Researcher: The target is a LysR family transcriptional regulator from Slackia, possibly just one domain of it: MNTEHLRYFITTVETSSYAEAARILFITPEGVSKAIKTLEKDYGVPLFEKDGRNIRPTQNGLCFYRKAKQLADGLIDMREWSKNVKQGIRQDE

The starting binder is a nanobody: QVQLQESGGGLVQAGGSLKLSCTASGLTDSILIMGWFRQIARKKREFVASINLLNGRTNYLDSVKGRFIISRDDAKNTLYLQMNSLKPEDTAVYYCAAGEYLNGPDDPDRYKYWGQGTQVTVSS

Where do they meet?

Modeller: The site includes the target's Val13 to Ser17, a strand and loop region from Glu49 to Pro57, and the helical residues Leu62, Tyr65 and Arg66. Every structure and binding outcome here is computed, not measured. Numbering runs sequentially along each chain, without an antibody scheme.

In the binder's CDR1, Asp29 forms a salt bridge with target Arg66, and Leu32 rests on target Pro57. CDR2 meets target Val13, Glu14 and Tyr65. In CDR3, Glu100 pairs with target Arg56, Tyr101 lies against target Asp51, Asn54 and Arg56, and the backbones of Leu102 and Asn103 hydrogen-bond to target Ser16 and Thr15.

Researcher: What does N55R+R110W do?

Modeller: Predicted binding is greatly reduced relative to the parent, the best design so far. There, binder Asn55 leans on target Glu14, and binder Arg110 hydrogen-bonds to target Asn54. The candidate has no reliable placement, so its contacts cannot show which change is responsible.

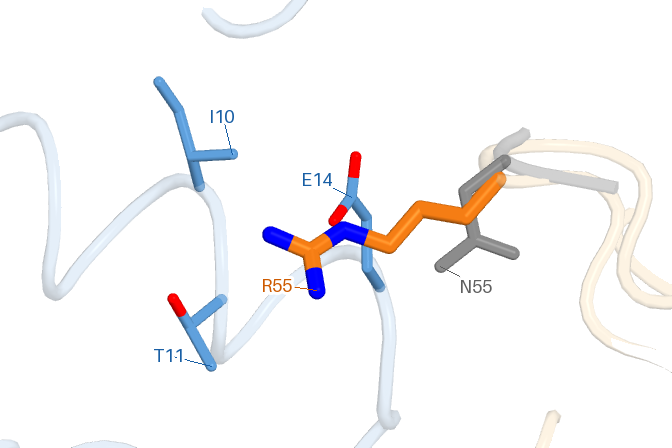
N55R overlaid on the parent's pose, with the old side chain gray, the new one orange, and target Ile10, Thr11 and Glu14 blue. Each close-up shows one of several predicted models, with close polar atoms joined by dashes; a bond that most other predictions lack is treated as absent in the text.

Researcher: And S30R+R110K?

Modeller: This candidate is more likely to bind, by the model, and becomes the parent. Ser30 in CDR1 has no stable contact, whereas Arg30 forms a salt bridge with target Glu49 and lies against target Arg56, hydrogen-bonding to it through its own backbone. Those gains probably outweigh having two positive charges close together. Binder Lys110 keeps the bond to target Asn54.

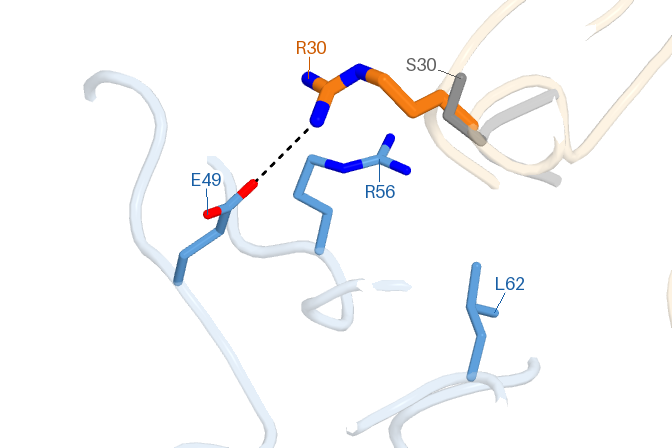
S30R with target Glu49, Arg56 and Leu62.

Researcher: What about M34L+G104E?

Modeller: Predicted binding is improved, and both changes carry forward. Neither position, in CDR1 and CDR3 respectively, touches the target consistently before or after, and binder Glu100 loses its salt bridge with target Arg56. The contacts do not explain the gain.

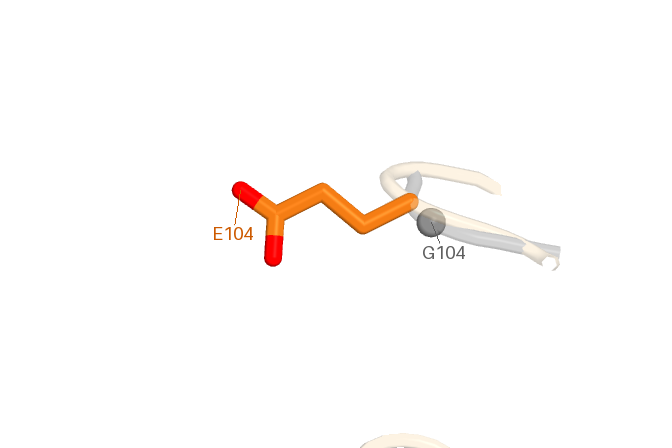
G104E, with no target residue near enough to draw.

Researcher: How does L54E+Y101S fare?

Modeller: It is far less likely to bind, by the model, and gets no dependable pose. The parent's Leu54 sits against target Val13 and Tyr65, a hydrophobic patch that would probably suit glutamate poorly. Serine at binder position 101 lacks the ring that spans target Asp51 and Asn54 to Arg56. Either loss could matter.

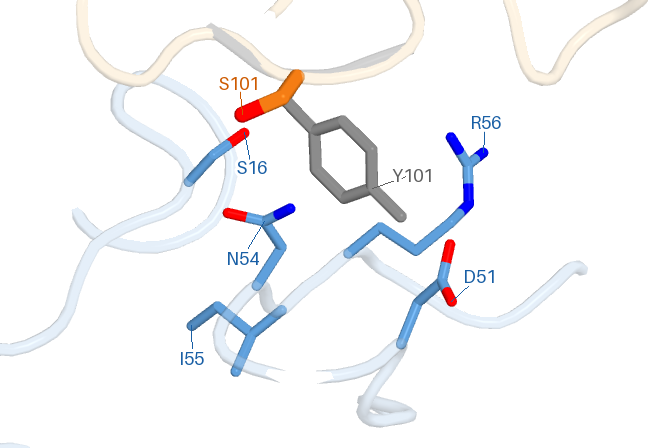
Y101S overlaid on the parent's pose, with target Ser16, Asp51, Asn54, Ile55 and Arg56.

Researcher: And R30K+N55D+E100Y?

Modeller: Predicted binding drops sharply, and the placement is uncertain. The changes affect the binder's partners for target Glu49, Glu14 and Arg56. Binder Asp55 might repel target Glu14, and lysine may not reproduce arginine's flat contact surface, but neither effect is isolated.

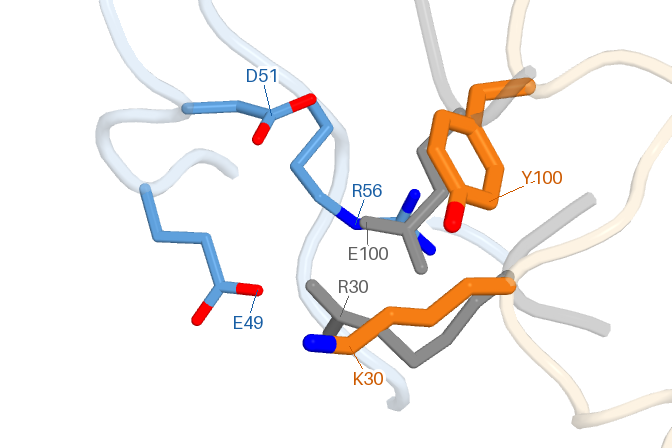
R30K and E100Y with target Glu49, Asp51 and Arg56.

Researcher: What happens with L53V+L102A+P105W?

Modeller: Predicted binding is improved, making this the parent. Binder Ala102 gives up leucine's contact with target Glu14 but still touches target Thr15 and keeps its backbone bond to target Ser16. Binder Tyr101 now reaches that serine too, perhaps because the loop settles differently. Binder positions 53 and 105 make no lasting contact either way, though they may contribute.

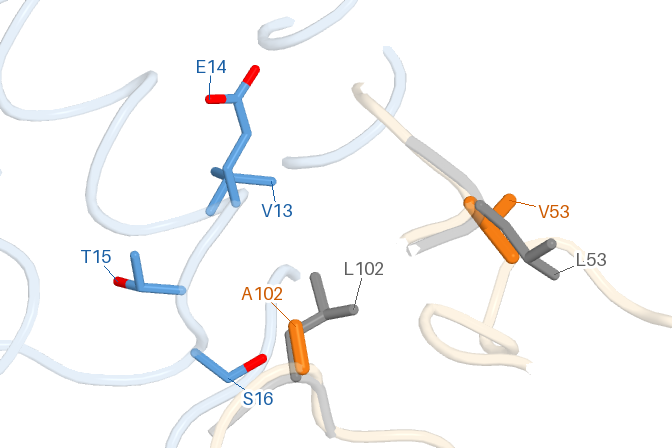
L102A and L53V with target Val13 to Ser16.

Researcher: What about R30M+E100Q+A102Q?

Modeller: By the model, it is much less likely to bind. Binder Gln100 hydrogen-bonds to target Arg56, binder Gln102 adds bonds to target Val13, Glu14 and Ser16, and binder Arg57 pairs with target Glu20. However, binder Met30 shifts to target Gln59 and Leu62, giving up the Glu49 salt bridge, and binder Tyr101 leaves target Ser16. The added polar contacts apparently fail to compensate.

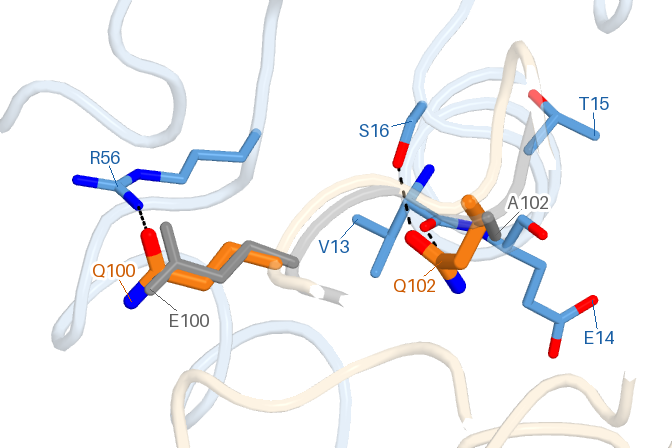
A102Q and E100Q with target Val13 to Ser16 and Arg56.

Researcher: What does D106Y+P108E do?

Modeller: Predicted binding is essentially unchanged, so the parent stays. Neither CDR3 position holds a contact with the target before or after, which may be why such different side chains are tolerated.

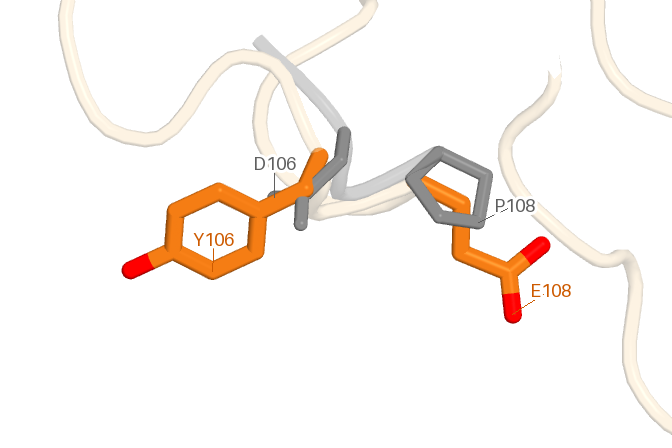
D106Y and P108E, with no target residue near enough to draw.

Researcher: And Y101R+A102S?

Modeller: Predicted binding is strongly reduced. Binder Arg101 forms a salt bridge with target Asp51 but lacks tyrosine's packing against target Ile55 and Arg56. Binder Ser102 adds hydrogen bonds to target Glu14 and Ser16, while neighbouring binder Asn103 loses its backbone bond to target Thr15. The loop's fit may matter more than the new bonds.

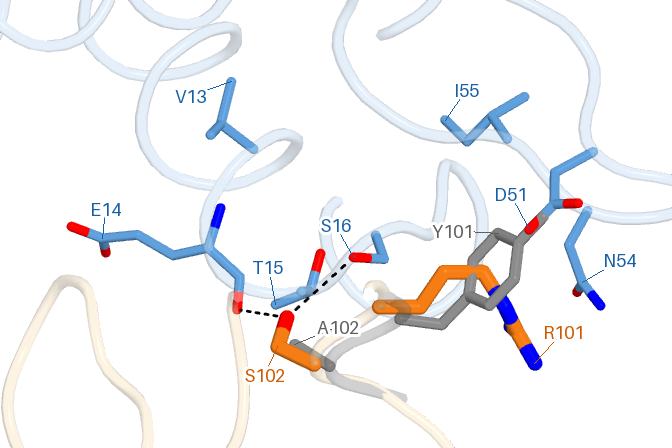
Y101R and A102S with target Val13 to Ser16, Asp51, Asn54 and Ile55.

Researcher: How does R30Y+Y101F compare?

Modeller: It is less likely to bind, by the model. Binder Phe101 keeps the ring contacts but has no hydroxyl to bond with target Asp51. Binder Tyr30 trades target Glu49 and Arg56 for Gln59 and Leu62, and binder Leu32 comes away from target Pro57. The cost could lie in either loop.

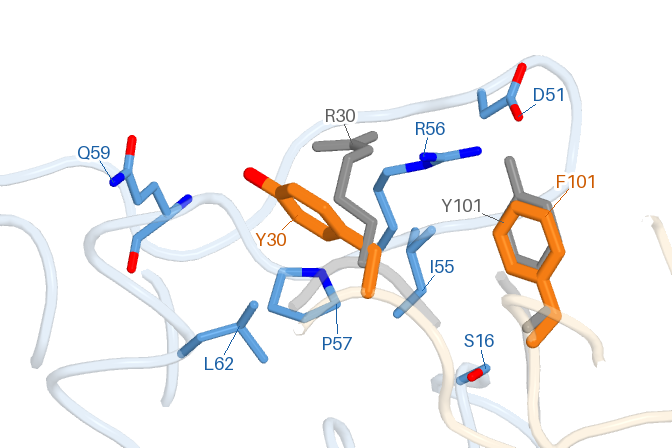
Y101F and R30Y with target Ser16, Asp51, Ile55 to Pro57, Gln59 and Leu62.

Researcher: What about N52D+Y101F+A102Y?

Modeller: Predicted binding falls steeply, with no trustworthy pose. The parent's Asn52 in CDR2 hydrogen-bonds to the backbone of target Glu14; aspartate would bring a negative charge near that acidic residue. Binder Tyr102 might crowd target Thr15 and Ser16, and binder Phe101 again lacks the hydroxyl. These possibilities cannot be separated.

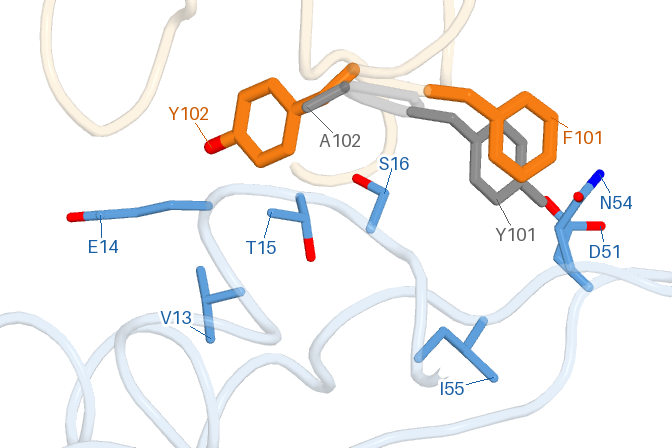
Y101F and A102Y with target Val13 to Ser16, Asp51, Asn54 and Ile55.

Researcher: And N52Y+E100T+A102Y?

Modeller: The model makes this candidate far less likely to bind and cannot place it reliably. Binder Glu100 only grazes target Arg56 in the parent, so threonine has little direct contact to lose. Two bulky rings replacing binder Asn52 and Ala102 beside target Glu14 to Ser16 are a plausible, unproven cause.

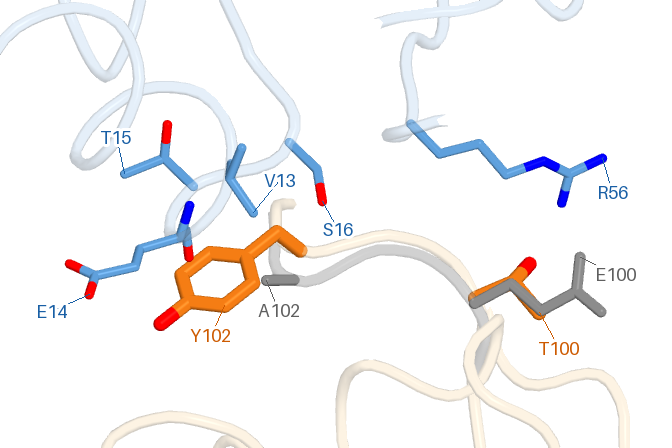
A102Y and E100T overlaid on the parent's pose, with target Val13 to Ser16 and Arg56.

Researcher: What comes of R30N+N55R?

Modeller: A large reduction in predicted binding. Binder Arg55 forms a salt bridge with target Glu14, where asparagine has a hydrogen bond. The short, neutral binder Asn30, though, loses target Glu49 and Arg56 and merely brushes target Leu62. That loss may dominate, although both candidates carrying N55R so far fare badly.

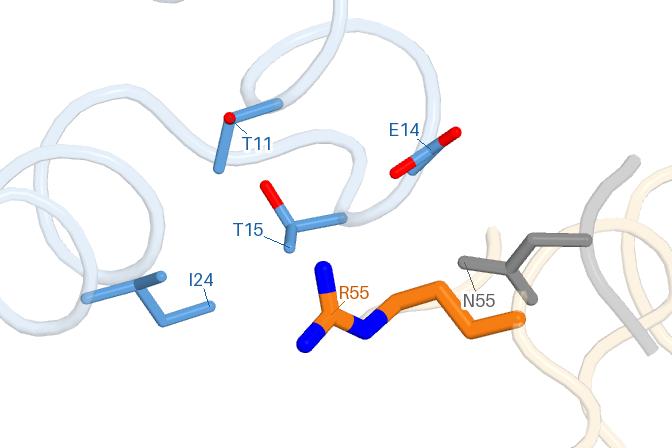
N55R with target Thr11, Glu14, Thr15 and Ile24.

Researcher: How about D29N+Y101W?

Modeller: It is much less likely to bind, by the model. Neutral binder Asn29 bonds to target Gln59, giving up target Leu62 and the Arg66 salt bridge. Binder Trp101 still covers target Asn54 to Arg56 but loses the hydrogen bond to target Asp51. Binder Asn103 gains a bond to target Ser16, yet binder Ala102 loses both its contacts, and binder Asn55 its bond to target Glu14. The larger ring may displace its neighbours.

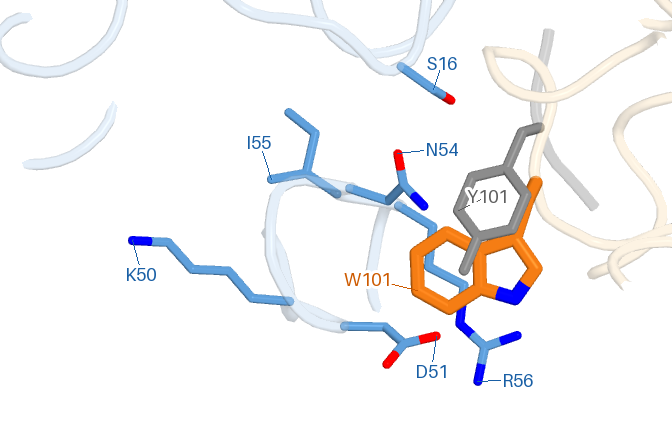
Y101W with target Ser16, Lys50, Asp51 and Asn54 to Arg56.

Researcher: And D29R+N52H?

Modeller: Predicted binding is greatly reduced. Binder Arg29 puts a positive charge beside target Arg66, probably turning attraction into repulsion. Binder His52 keeps the bond to the backbone of target Glu14, but binder Leu54, Asn55 and Ala102 each lose a contact along target Val13 to Thr15, so histidine may share the blame.

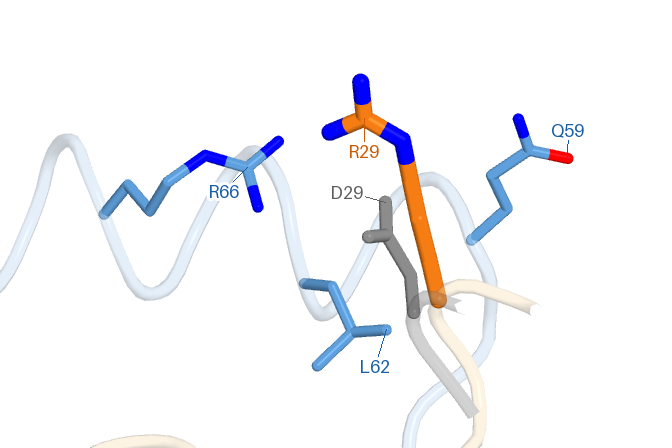
D29R with target Gln59, Leu62 and Arg66.

Researcher: What does N55S+E100Y+A102G give?

Modeller: A candidate far less likely to bind, by the model. Binder Ser55 touches target Glu14 without the hydrogen bond, and binder Gly102 lacks the methyl group that meets target Thr15. Binder Tyr100 only skims target Ser16 and Arg56. Packing against target Val13, Ile55 and Pro57 also disappears, suggesting a looser fit overall.

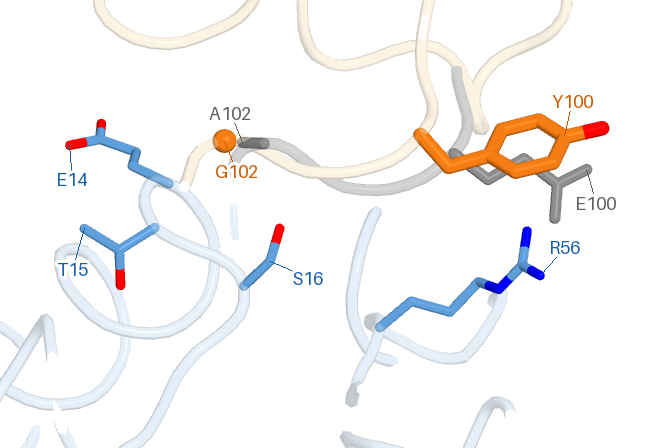
A102G and E100Y with target Glu14 to Ser16 and Arg56.

Researcher: What about D29E+R30F+Y101R?

Modeller: Predicted binding is reduced. Binder Glu29 preserves the salt bridge with target Arg66 and adds a bond to target Gln59. Binder Arg101 pairs with target Asp51 and bonds to the target backbone at Ser16 and Ile55, but loses most of tyrosine's packing. Binder Phe30 leaves target Glu49 for Gln59 and Leu62. The losses seem to outweigh the new bonds.

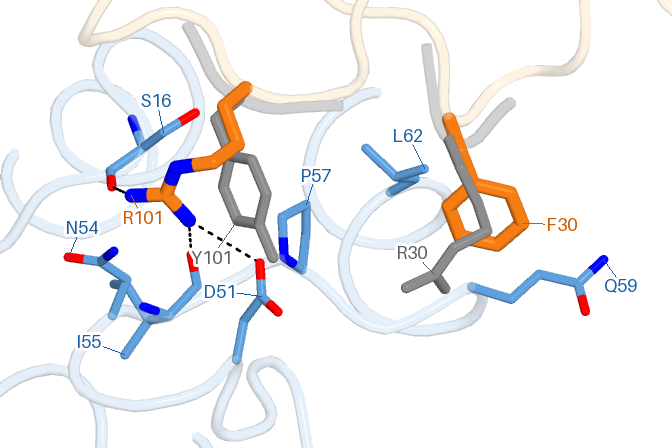
Y101R and R30F with target Ser16, Asp51, Asn54, Ile55, Pro57, Gln59 and Leu62.

Researcher: And D106Y+D109S+K110R?

Modeller: It is more likely to bind, by the model, and all three changes are kept. The parent's Lys110 now scarcely reaches target Asn54, whereas binder Arg110 hydrogen-bonds to it, despite lying near positive target Arg53. Binder Glu104 gains a salt bridge with that arginine, perhaps offsetting the repulsion, while binder Tyr101 loses its bond to target Asp51. Binder positions 106 and 109 have no stable contacts, though removing their charges could help indirectly.

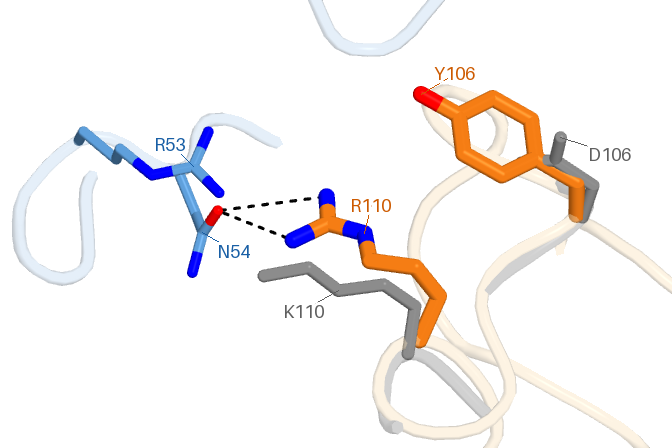
K110R and D106Y with target Arg53 and Asn54.

Researcher: Which design is best overall?

Modeller: That last candidate, whose predicted binding is far better than the start's, with a confidently modelled interface. It carries S30R+M34L+L53V+L102A+G104E+P105W+D106Y+D109S, with position 110 back to arginine: QVQLQESGGGLVQAGGSLKLSCTASGLTDRILILGWFRQIARKKREFVASINVLNGRTNYLDSVKGRFIISRDDAKNTLYLQMNSLKPEDTAVYYCAAGEYANEWYDPSRYKYWGQGTQVTVSS

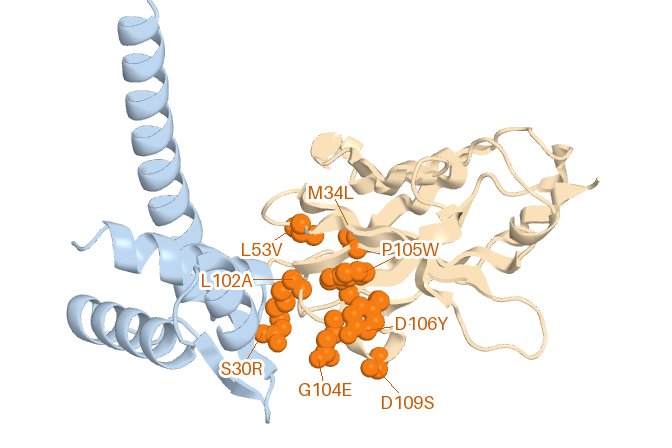
The final complex, with the target pale blue, the binder pale orange, and side chains that differ from the start as orange spheres.

Researcher: What does this target want from a binder?

Modeller: Changes come in groups, so single-position preferences are inferences. In CDR1, the predictions favor an acid at 29 for target Arg66, arginine at 30 for target Glu49, and leucine at 32 against target Pro57. In CDR2, they favor hydrophobic Leu54 on target Val13 and Tyr65, flanked by neutral asparagines at 52 and 55 that bond to target Glu14.

In CDR3, they favor tyrosine at 101 across target Asn54 to Arg56, then alanine at 102, with the backbones of 102 and 103 bonded to target Ser16 and Thr15. Binder Glu104 and Arg110 suit target Arg53 and Asn54 in the final loop.

The predictions weigh against a positive charge at binder position 29, replacing Arg30, acids at CDR2's contact positions, and bulky rings at 52 or 102. Extra polar bonds gained at the expense of these core contacts consistently accompany reduced predicted binding.